Researcher: The target is a profilin-4-like protein from Metazoa, with the sequence MNHLQSLLQDGLISTSHVEHAAIIRRKDSSLRASSVGFMLDPEELSCIVKFFREPTLLRSEGFHLTSTNQEYHCLRSDKNSIYARVEGGNEGGVIIVKTNTLVIIATYANNMYPSICVEAVENLADYFRDKAK

The starting minibinder is MSVKELMLIFIDALKKKFKKYGSKHLEKFVKILRFFAFAGEEKGVVQLAKYRAKKLKKKGLKNADKIIKKLEEIEKKGKYDEKDIKKLIKAVQ

Computed backbone of the complex, before any changes:
Amino acid sequence: MNHLQSLLQDGLISTSHVEHAAIIRRKDSSLRASSVGFMLDPEELSCIVKFFREPTLLRSEGFHLTSTNQEYHCLRSDKNSIYARVEGGNEGGVIIVKTNTLVIIATYANNMYPSICVEAVENLADYFRDKAK
Amino acid sequence: MSVKELMLIFIDALKKKFKKYGSKHLEKFVKILRFFAFAGEEKGVVQLAKYRAKKLKKKGLKNADKIIKKLEEIEKKGKYDEKDIKKLIKAVQ
């Protein structure tokens, strides 16, 4: 297991409030790490990175993930962070946070606590920022 | 005093209490709690506060069981009235 994969497991999955997670390189939209069973095709990877270049696109169009088969609508978007919820009354969601070189994406399922998921993702992002990543 | 204002006071009390057990991640923790409080999602504040208190219990957080029990009681009620939040503030102090 590479270092980024270990960070996903230890920082995110181990909380029990992160369903799926991945780390994407901003420069080329390449997948650097992904939790077991979380599949992101090249189109999805590019789209996720693009949200930070064109933030109004996410607010107007929402966002679909094939792995969860869910549509998400944006609740909050700032310079570095996007928080979104599943459409249709499900309490699941997705957290997307960027650093200088990386994007972290994590989902939480209906029975998971969003605030714990958010904290875990933001803390991992800060870990990367402290290492100038 | 509104529920939102009392939640913000509770969050400040948590910050003071938890600072003794390490400042790493503390500022982010507080920022996230405030985000949920301002969004009117008091359930998220209670859930994250309980999660952190349980972790700090392993590091010797004083009165951890009292704090965790009060948070569990309020979470179980499913509503966040001013009296309950005032009791949370007192339990953390």

Modeller: Every structure and every effect on binding described here comes from computation, not from measurement.

Researcher: What does Y51M do in the binder's third helix?

Modeller: Predicted affinity decreases sharply. The tyrosine rests against the target's I116, whereas methionine finds no lasting partner. Elsewhere, binder H25 moves from target N123 to D126, and binder K24 gains a salt bridge with target D130. A flexible chain seems a poor substitute for the ring, so the starting design remains the running best.

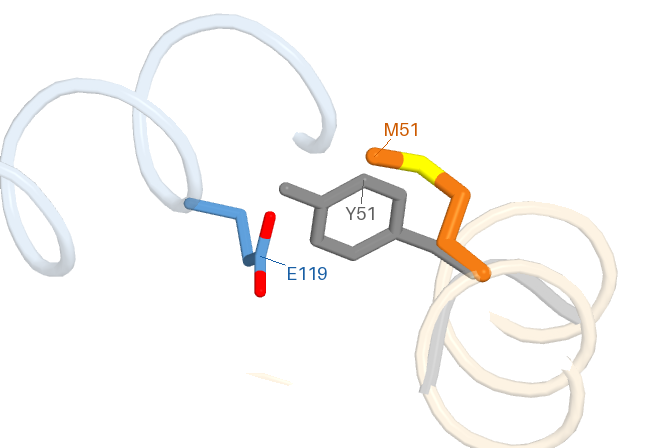
Y51M is shown near E119 with the old binder overlaid on the new pose, the old side chain in gray, the new in orange and target residues in blue. In every panel, a dashed line is a polar contact in that particular model; the text follows the consensus of the predictions, so the two can differ.

Researcher: What about H25G/F36T, in a loop and the second helix?

Modeller: That candidate is far inferior by the score, and its placement on the target becomes uncertain. In the running best, H25 touches target N123 and F36 covers target P114, S115 and V118. Smaller residues probably give up both the histidine's contact and the ring's nonpolar burial, though their effects cannot be separated.

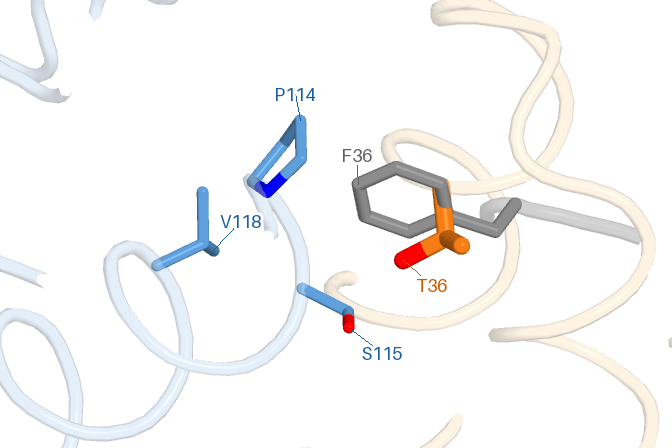
F36T is shown with target P114, S115 and V118.

Researcher: How does K28Q/F36W fare, with both mutations in the second helix?

Modeller: It is expected to reduce affinity greatly. Glutamine stays against target E122 and hydrogen-bonds to D126, giving up the lysine's salt bridges to both but also its closeness to the positive R129. Tryptophan keeps target P114 and S115 and loses V118. The larger ring may fit poorly, but either mutation could be responsible.

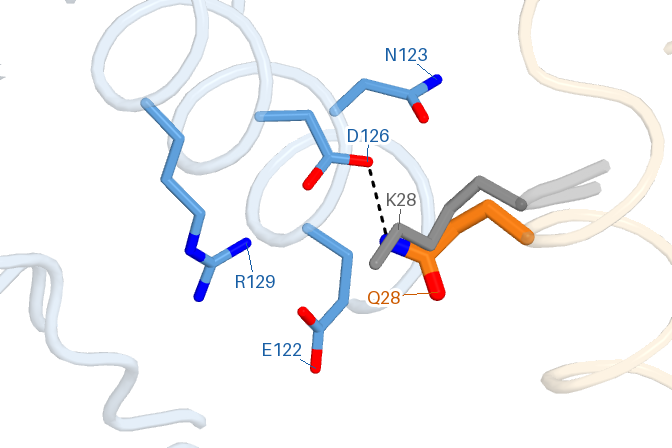
K28Q is shown with target E122, N123, D126 and R129.

Researcher: And F35L/L48Q, across the second and third helices?

Modeller: The pair is predicted to be very harmful, and no reliable binding pose emerges. Originally F35 lies against target R76 and Y83, and L48 against target S115, I116 and E119. Burying a polar amide in place of that leucine could be costly, although the ring at 35 is removed at the same time.

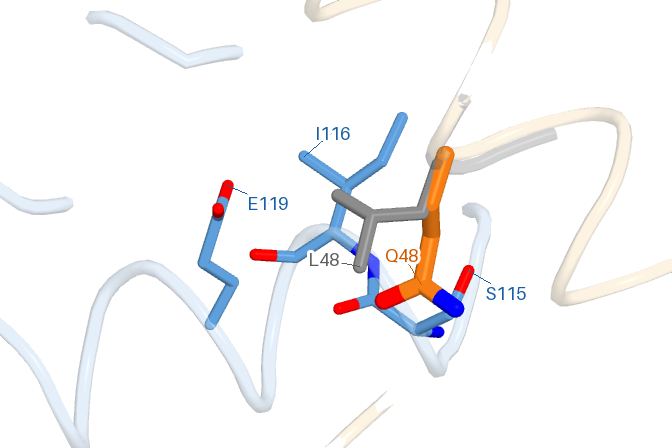
L48Q is overlaid on the earlier design's pose, beside target S115, I116 and E119.

Researcher: What happens with F35E alone?

Modeller: Predicted affinity is about unchanged. The ring's packing gives way to a hydrogen bond with target Y83, and binder E41 gains a salt bridge with target R76. However, the new glutamate sits near the target's negative D78, so gains and losses may cancel. Position 35 can apparently do without a ring, but the mutation is not carried forward.

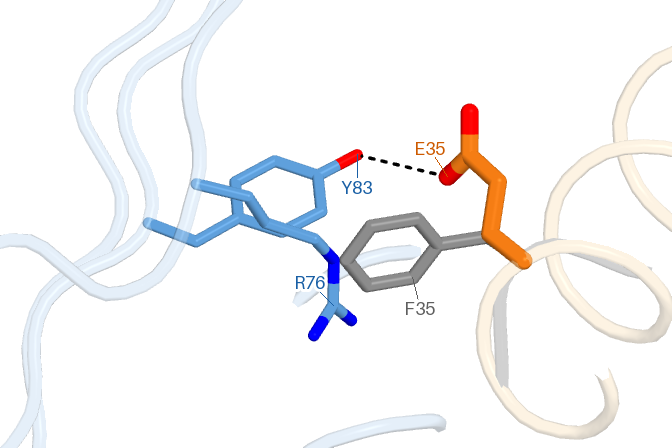
F35E is shown with target R76 and Y83.

Researcher: What does K28T do?

Modeller: It is expected to enhance affinity, and this candidate becomes the running best. Threonine keeps the contact with target E122 and hydrogen-bonds to D126. The lysine's salt bridges go, along with its likely repulsion from target R129, so a small neutral group may suit this patch of mixed charges. Glutamine made the same contacts, which casts suspicion on F36W in that earlier pair without settling the matter.

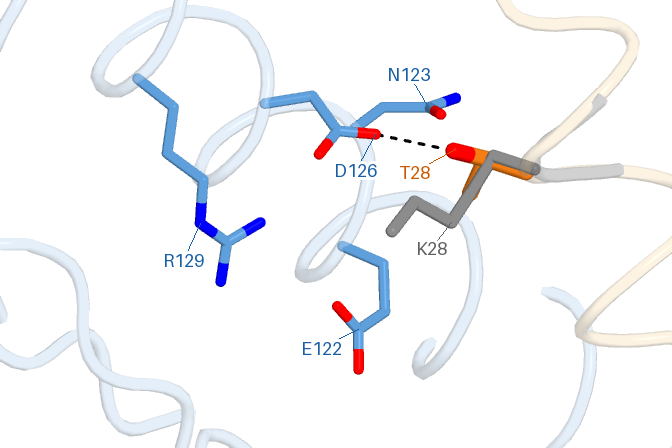
K28T is shown with target E122, N123, D126 and R129.

Researcher: With T28 in place, what comes of I32T/F35Y in the second helix?

Modeller: Predicted affinity increases, and both mutations join the running best. Threonine meets target V118 and E119, as isoleucine did, and tyrosine keeps the phenylalanine's place against target R76 and Y83. Binder F29 also comes into contact with target E119. Each new side chain carries a hydroxyl, which may suit these partly charged surroundings, but neither can be credited alone.

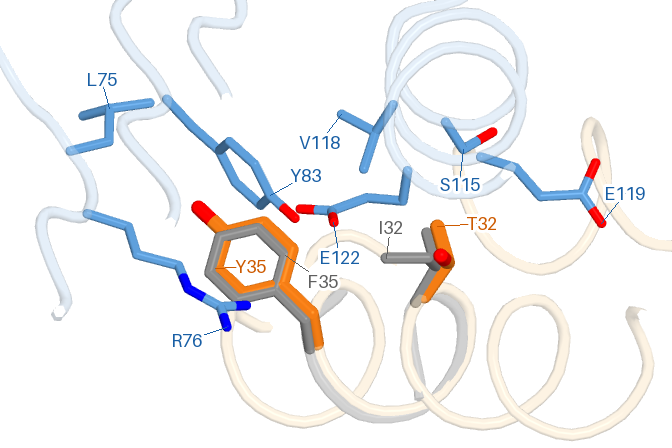
I32T/F35Y is shown with target L75, R76, Y83, S115, V118, E119 and E122.

Researcher: What about G44S, in the third helix?

Modeller: It is predicted to be harmless, with no clear gain. Glycine hydrogen-bonds to target S115 through its backbone, and serine does the same. There seems to be room for a small side chain, but the running best keeps glycine.

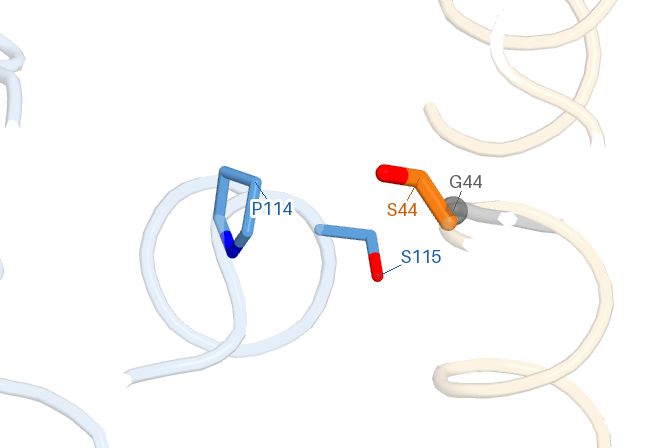
G44S is shown with target P114 and S115.

Researcher: How does Y51L compare?

Modeller: It is far inferior by the score. Leucine still touches target I116, as tyrosine did, while binder F29 loses its contact with target E119. The contacts alone hardly explain so large a drop. Taken with the methionine result, it suggests that being hydrophobic is not enough at 51, and that a flat ring may matter.

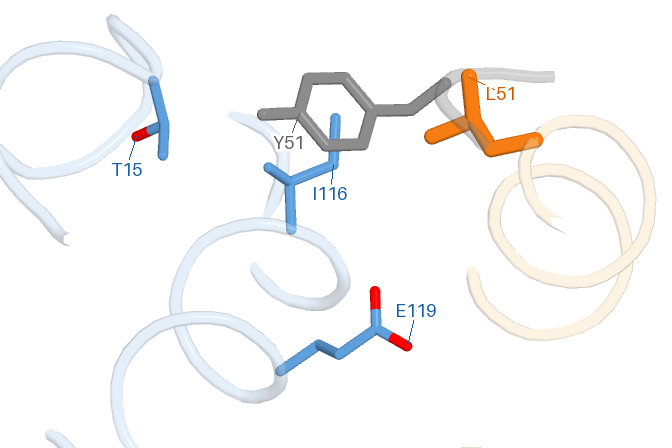
Y51L is shown with target T15, I116 and E119.

Researcher: And F29N, in the second helix?

Modeller: Predicted affinity stays about level. Asparagine keeps the phenylalanine's contact with target E119 and adds a hydrogen bond to target N123, while binder H25 loses its own bond to that residue. One polar partner seems simply to replace another, and F29 stays.

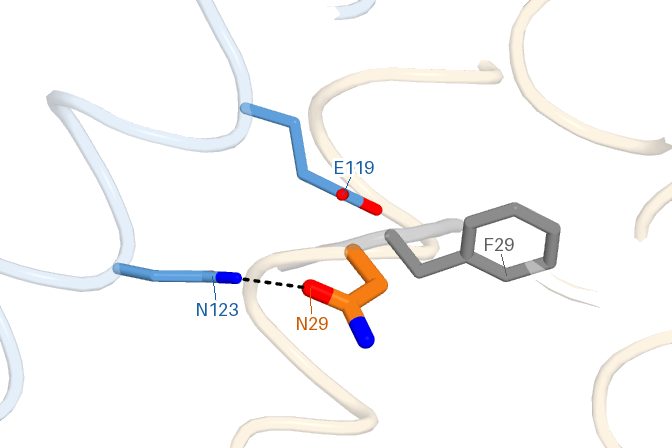
F29N is shown with target E119 and N123.

Researcher: What does Y51H do?

Modeller: By the score it is on a par with the running best, which retains tyrosine. Histidine lies against target I116 just as tyrosine does. It is smaller and fairly polar, yet it is flat and aromatic, unlike methionine and leucine. That supports the inference that ring shape matters here.

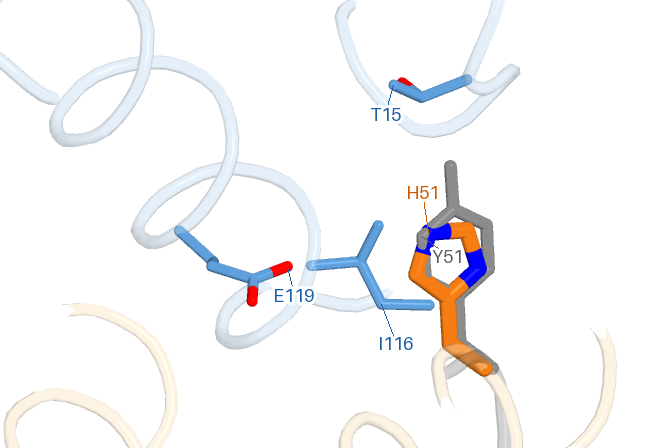
Y51H is shown with target T15, I116 and E119.

Researcher: What comes of T28Y/L48I, in the second and third helices?

Modeller: A large loss of affinity is expected, and the binder shifts on the target. Tyrosine keeps the threonine's contacts with target E122 and D126 and also reaches E119. Isoleucine touches target P114 instead of the leucine's S115, I116 and E119. Binder H25 moves from target N123 to E119, F29 loses target E119, and T32 loses target V118. New polar links from binder K31 to target D78 and S81 do not compensate. Either the bulk at 28 or the altered branching at 48 could displace the helices.

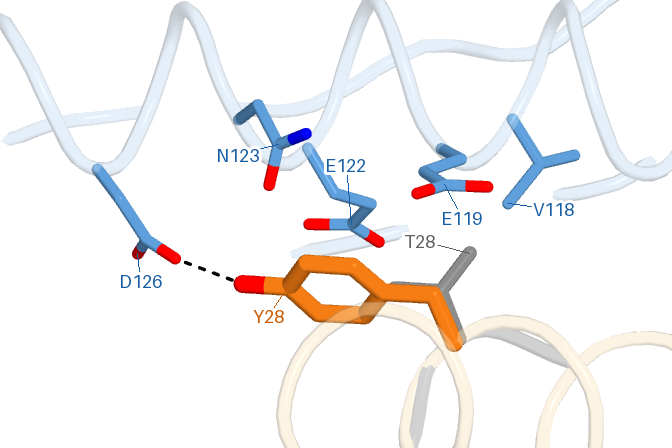
T28Y is shown with target V118, E119, E122, N123 and D126, with the old binder overlaid on the new pose.

Researcher: How does G44I fare?

Modeller: It is predicted to be severely harmful, leaving the binder's position in doubt. Glycine brings the backbone close enough to hydrogen-bond with target S115. Serine preserves that approach, but a bulky, branched isoleucine probably obstructs it.

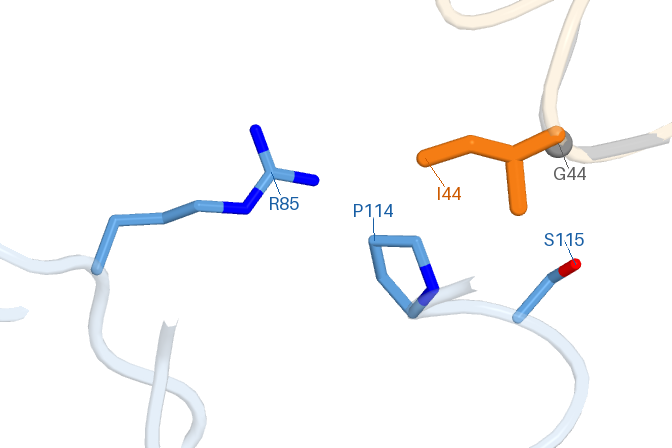
G44I is overlaid on the earlier design's pose, beside target R85, P114 and S115.

Researcher: What about Y51H/D84N, which also alters the fifth helix?

Modeller: The combination is predicted to be harmless but no real help, and it is not kept. Histidine again takes the tyrosine's place against target I116. Binder residue 84 has no persistent contact with the target as either aspartate or asparagine. Since Y51H alone is also neutral, removing this charge appears to matter little.

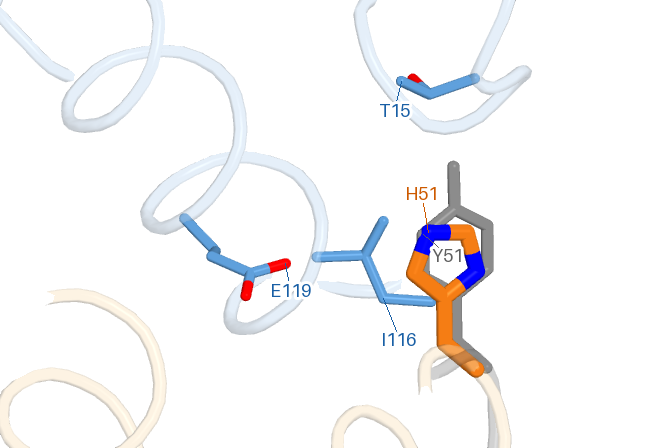
Y51H is shown beside target T15, I116 and E119.

Researcher: And F29Y/F36L, both in the second helix?

Modeller: Predicted affinity decreases steeply, and the complex has no dependable arrangement. In the running best, F29 touches target E119, while F36 spans target P114, S115 and V118. Leucine may cover that patch too poorly. Position 29 tolerates asparagine, which points toward F36L, but the larger tyrosine could cause trouble of its own.

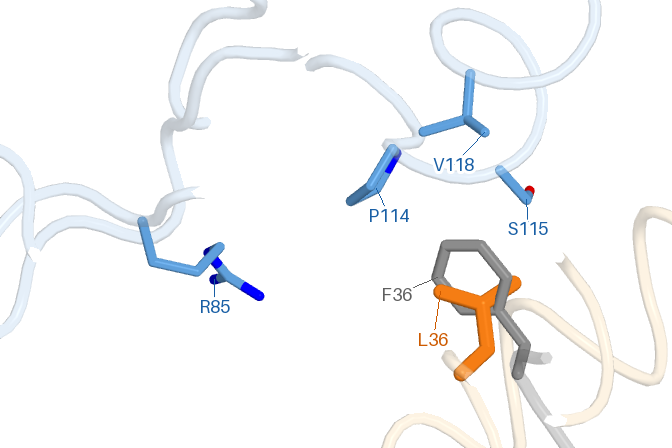
F36L is shown with target R85, P114, S115 and V118.

Researcher: What does Q47F do in the third helix?

Modeller: It is expected to reduce affinity substantially. Both glutamine and phenylalanine lie against Y113 in a target loop, so the contacts leave the drop unexplained. A rigid, nonpolar ring may fit here less well than a flexible amide. The running best keeps Q47.

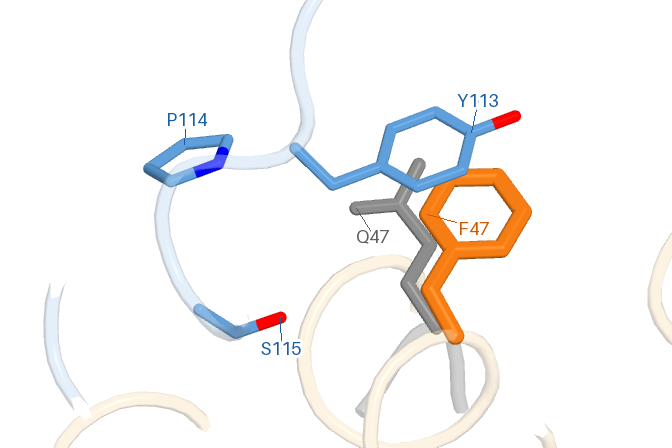
Q47F is shown with target Y113, P114 and S115.

Researcher: Which design comes out best overall?

Modeller: The one carrying K28T/I32T/F35Y, which is superior to the start by the score and has a confidently predicted interface. Its sequence is MSVKELMLIFIDALKKKFKKYGSKHLETFVKTLRYFAFAGEEKGVVQLAKYRAKKLKKKGLKNADKIIKKLEEIEKKGKYDEKDIKKLIKAVQ

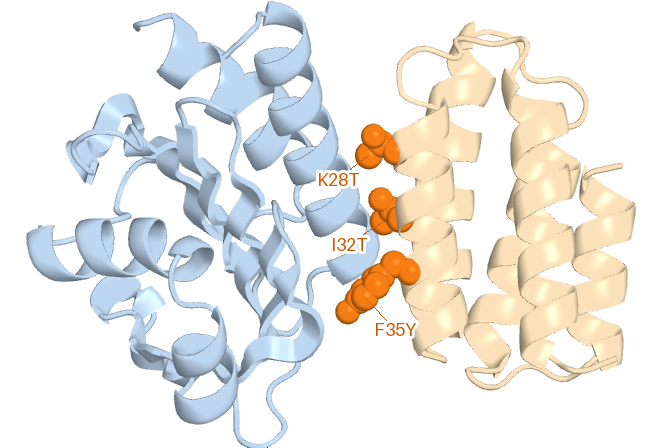
The whole final complex is shown with the target in pale blue, the binder in pale orange and the side chains that differ from the start as orange spheres.

Researcher: What does this target want from a binder?

Modeller: The predictions favor a close fit of the binder's second and third helices along the target helix that begins around P114. At binder position 51 they favor an aromatic ring against target I116, either tyrosine or histidine. Position 44 should stay small so that its backbone can reach target S115, and glutamine is preferred to phenylalanine at 47. F36 over target P114, S115 and V118 and L48 against target S115, I116 and E119 look worth keeping, though both were only changed alongside other mutations.

Where the target is more charged, the predictions favor threonine over lysine at 28, facing target E122 and D126. They also favor T32 and Y35 as a pair, the first against target V118 and E119 and the second against R76 and Y83. Positions 29 and 35 each tolerate a polar replacement. Binder H25 meets target N123, and the salt bridges from binder E41 to target R85 and binder R52 to target E119 persist, though their individual worth is untested.

The main things to avoid, by these predictions, are aliphatic side chains at 51, bulk at 44, phenylalanine at 47 and, less certainly, any change of shape at 36 or 48.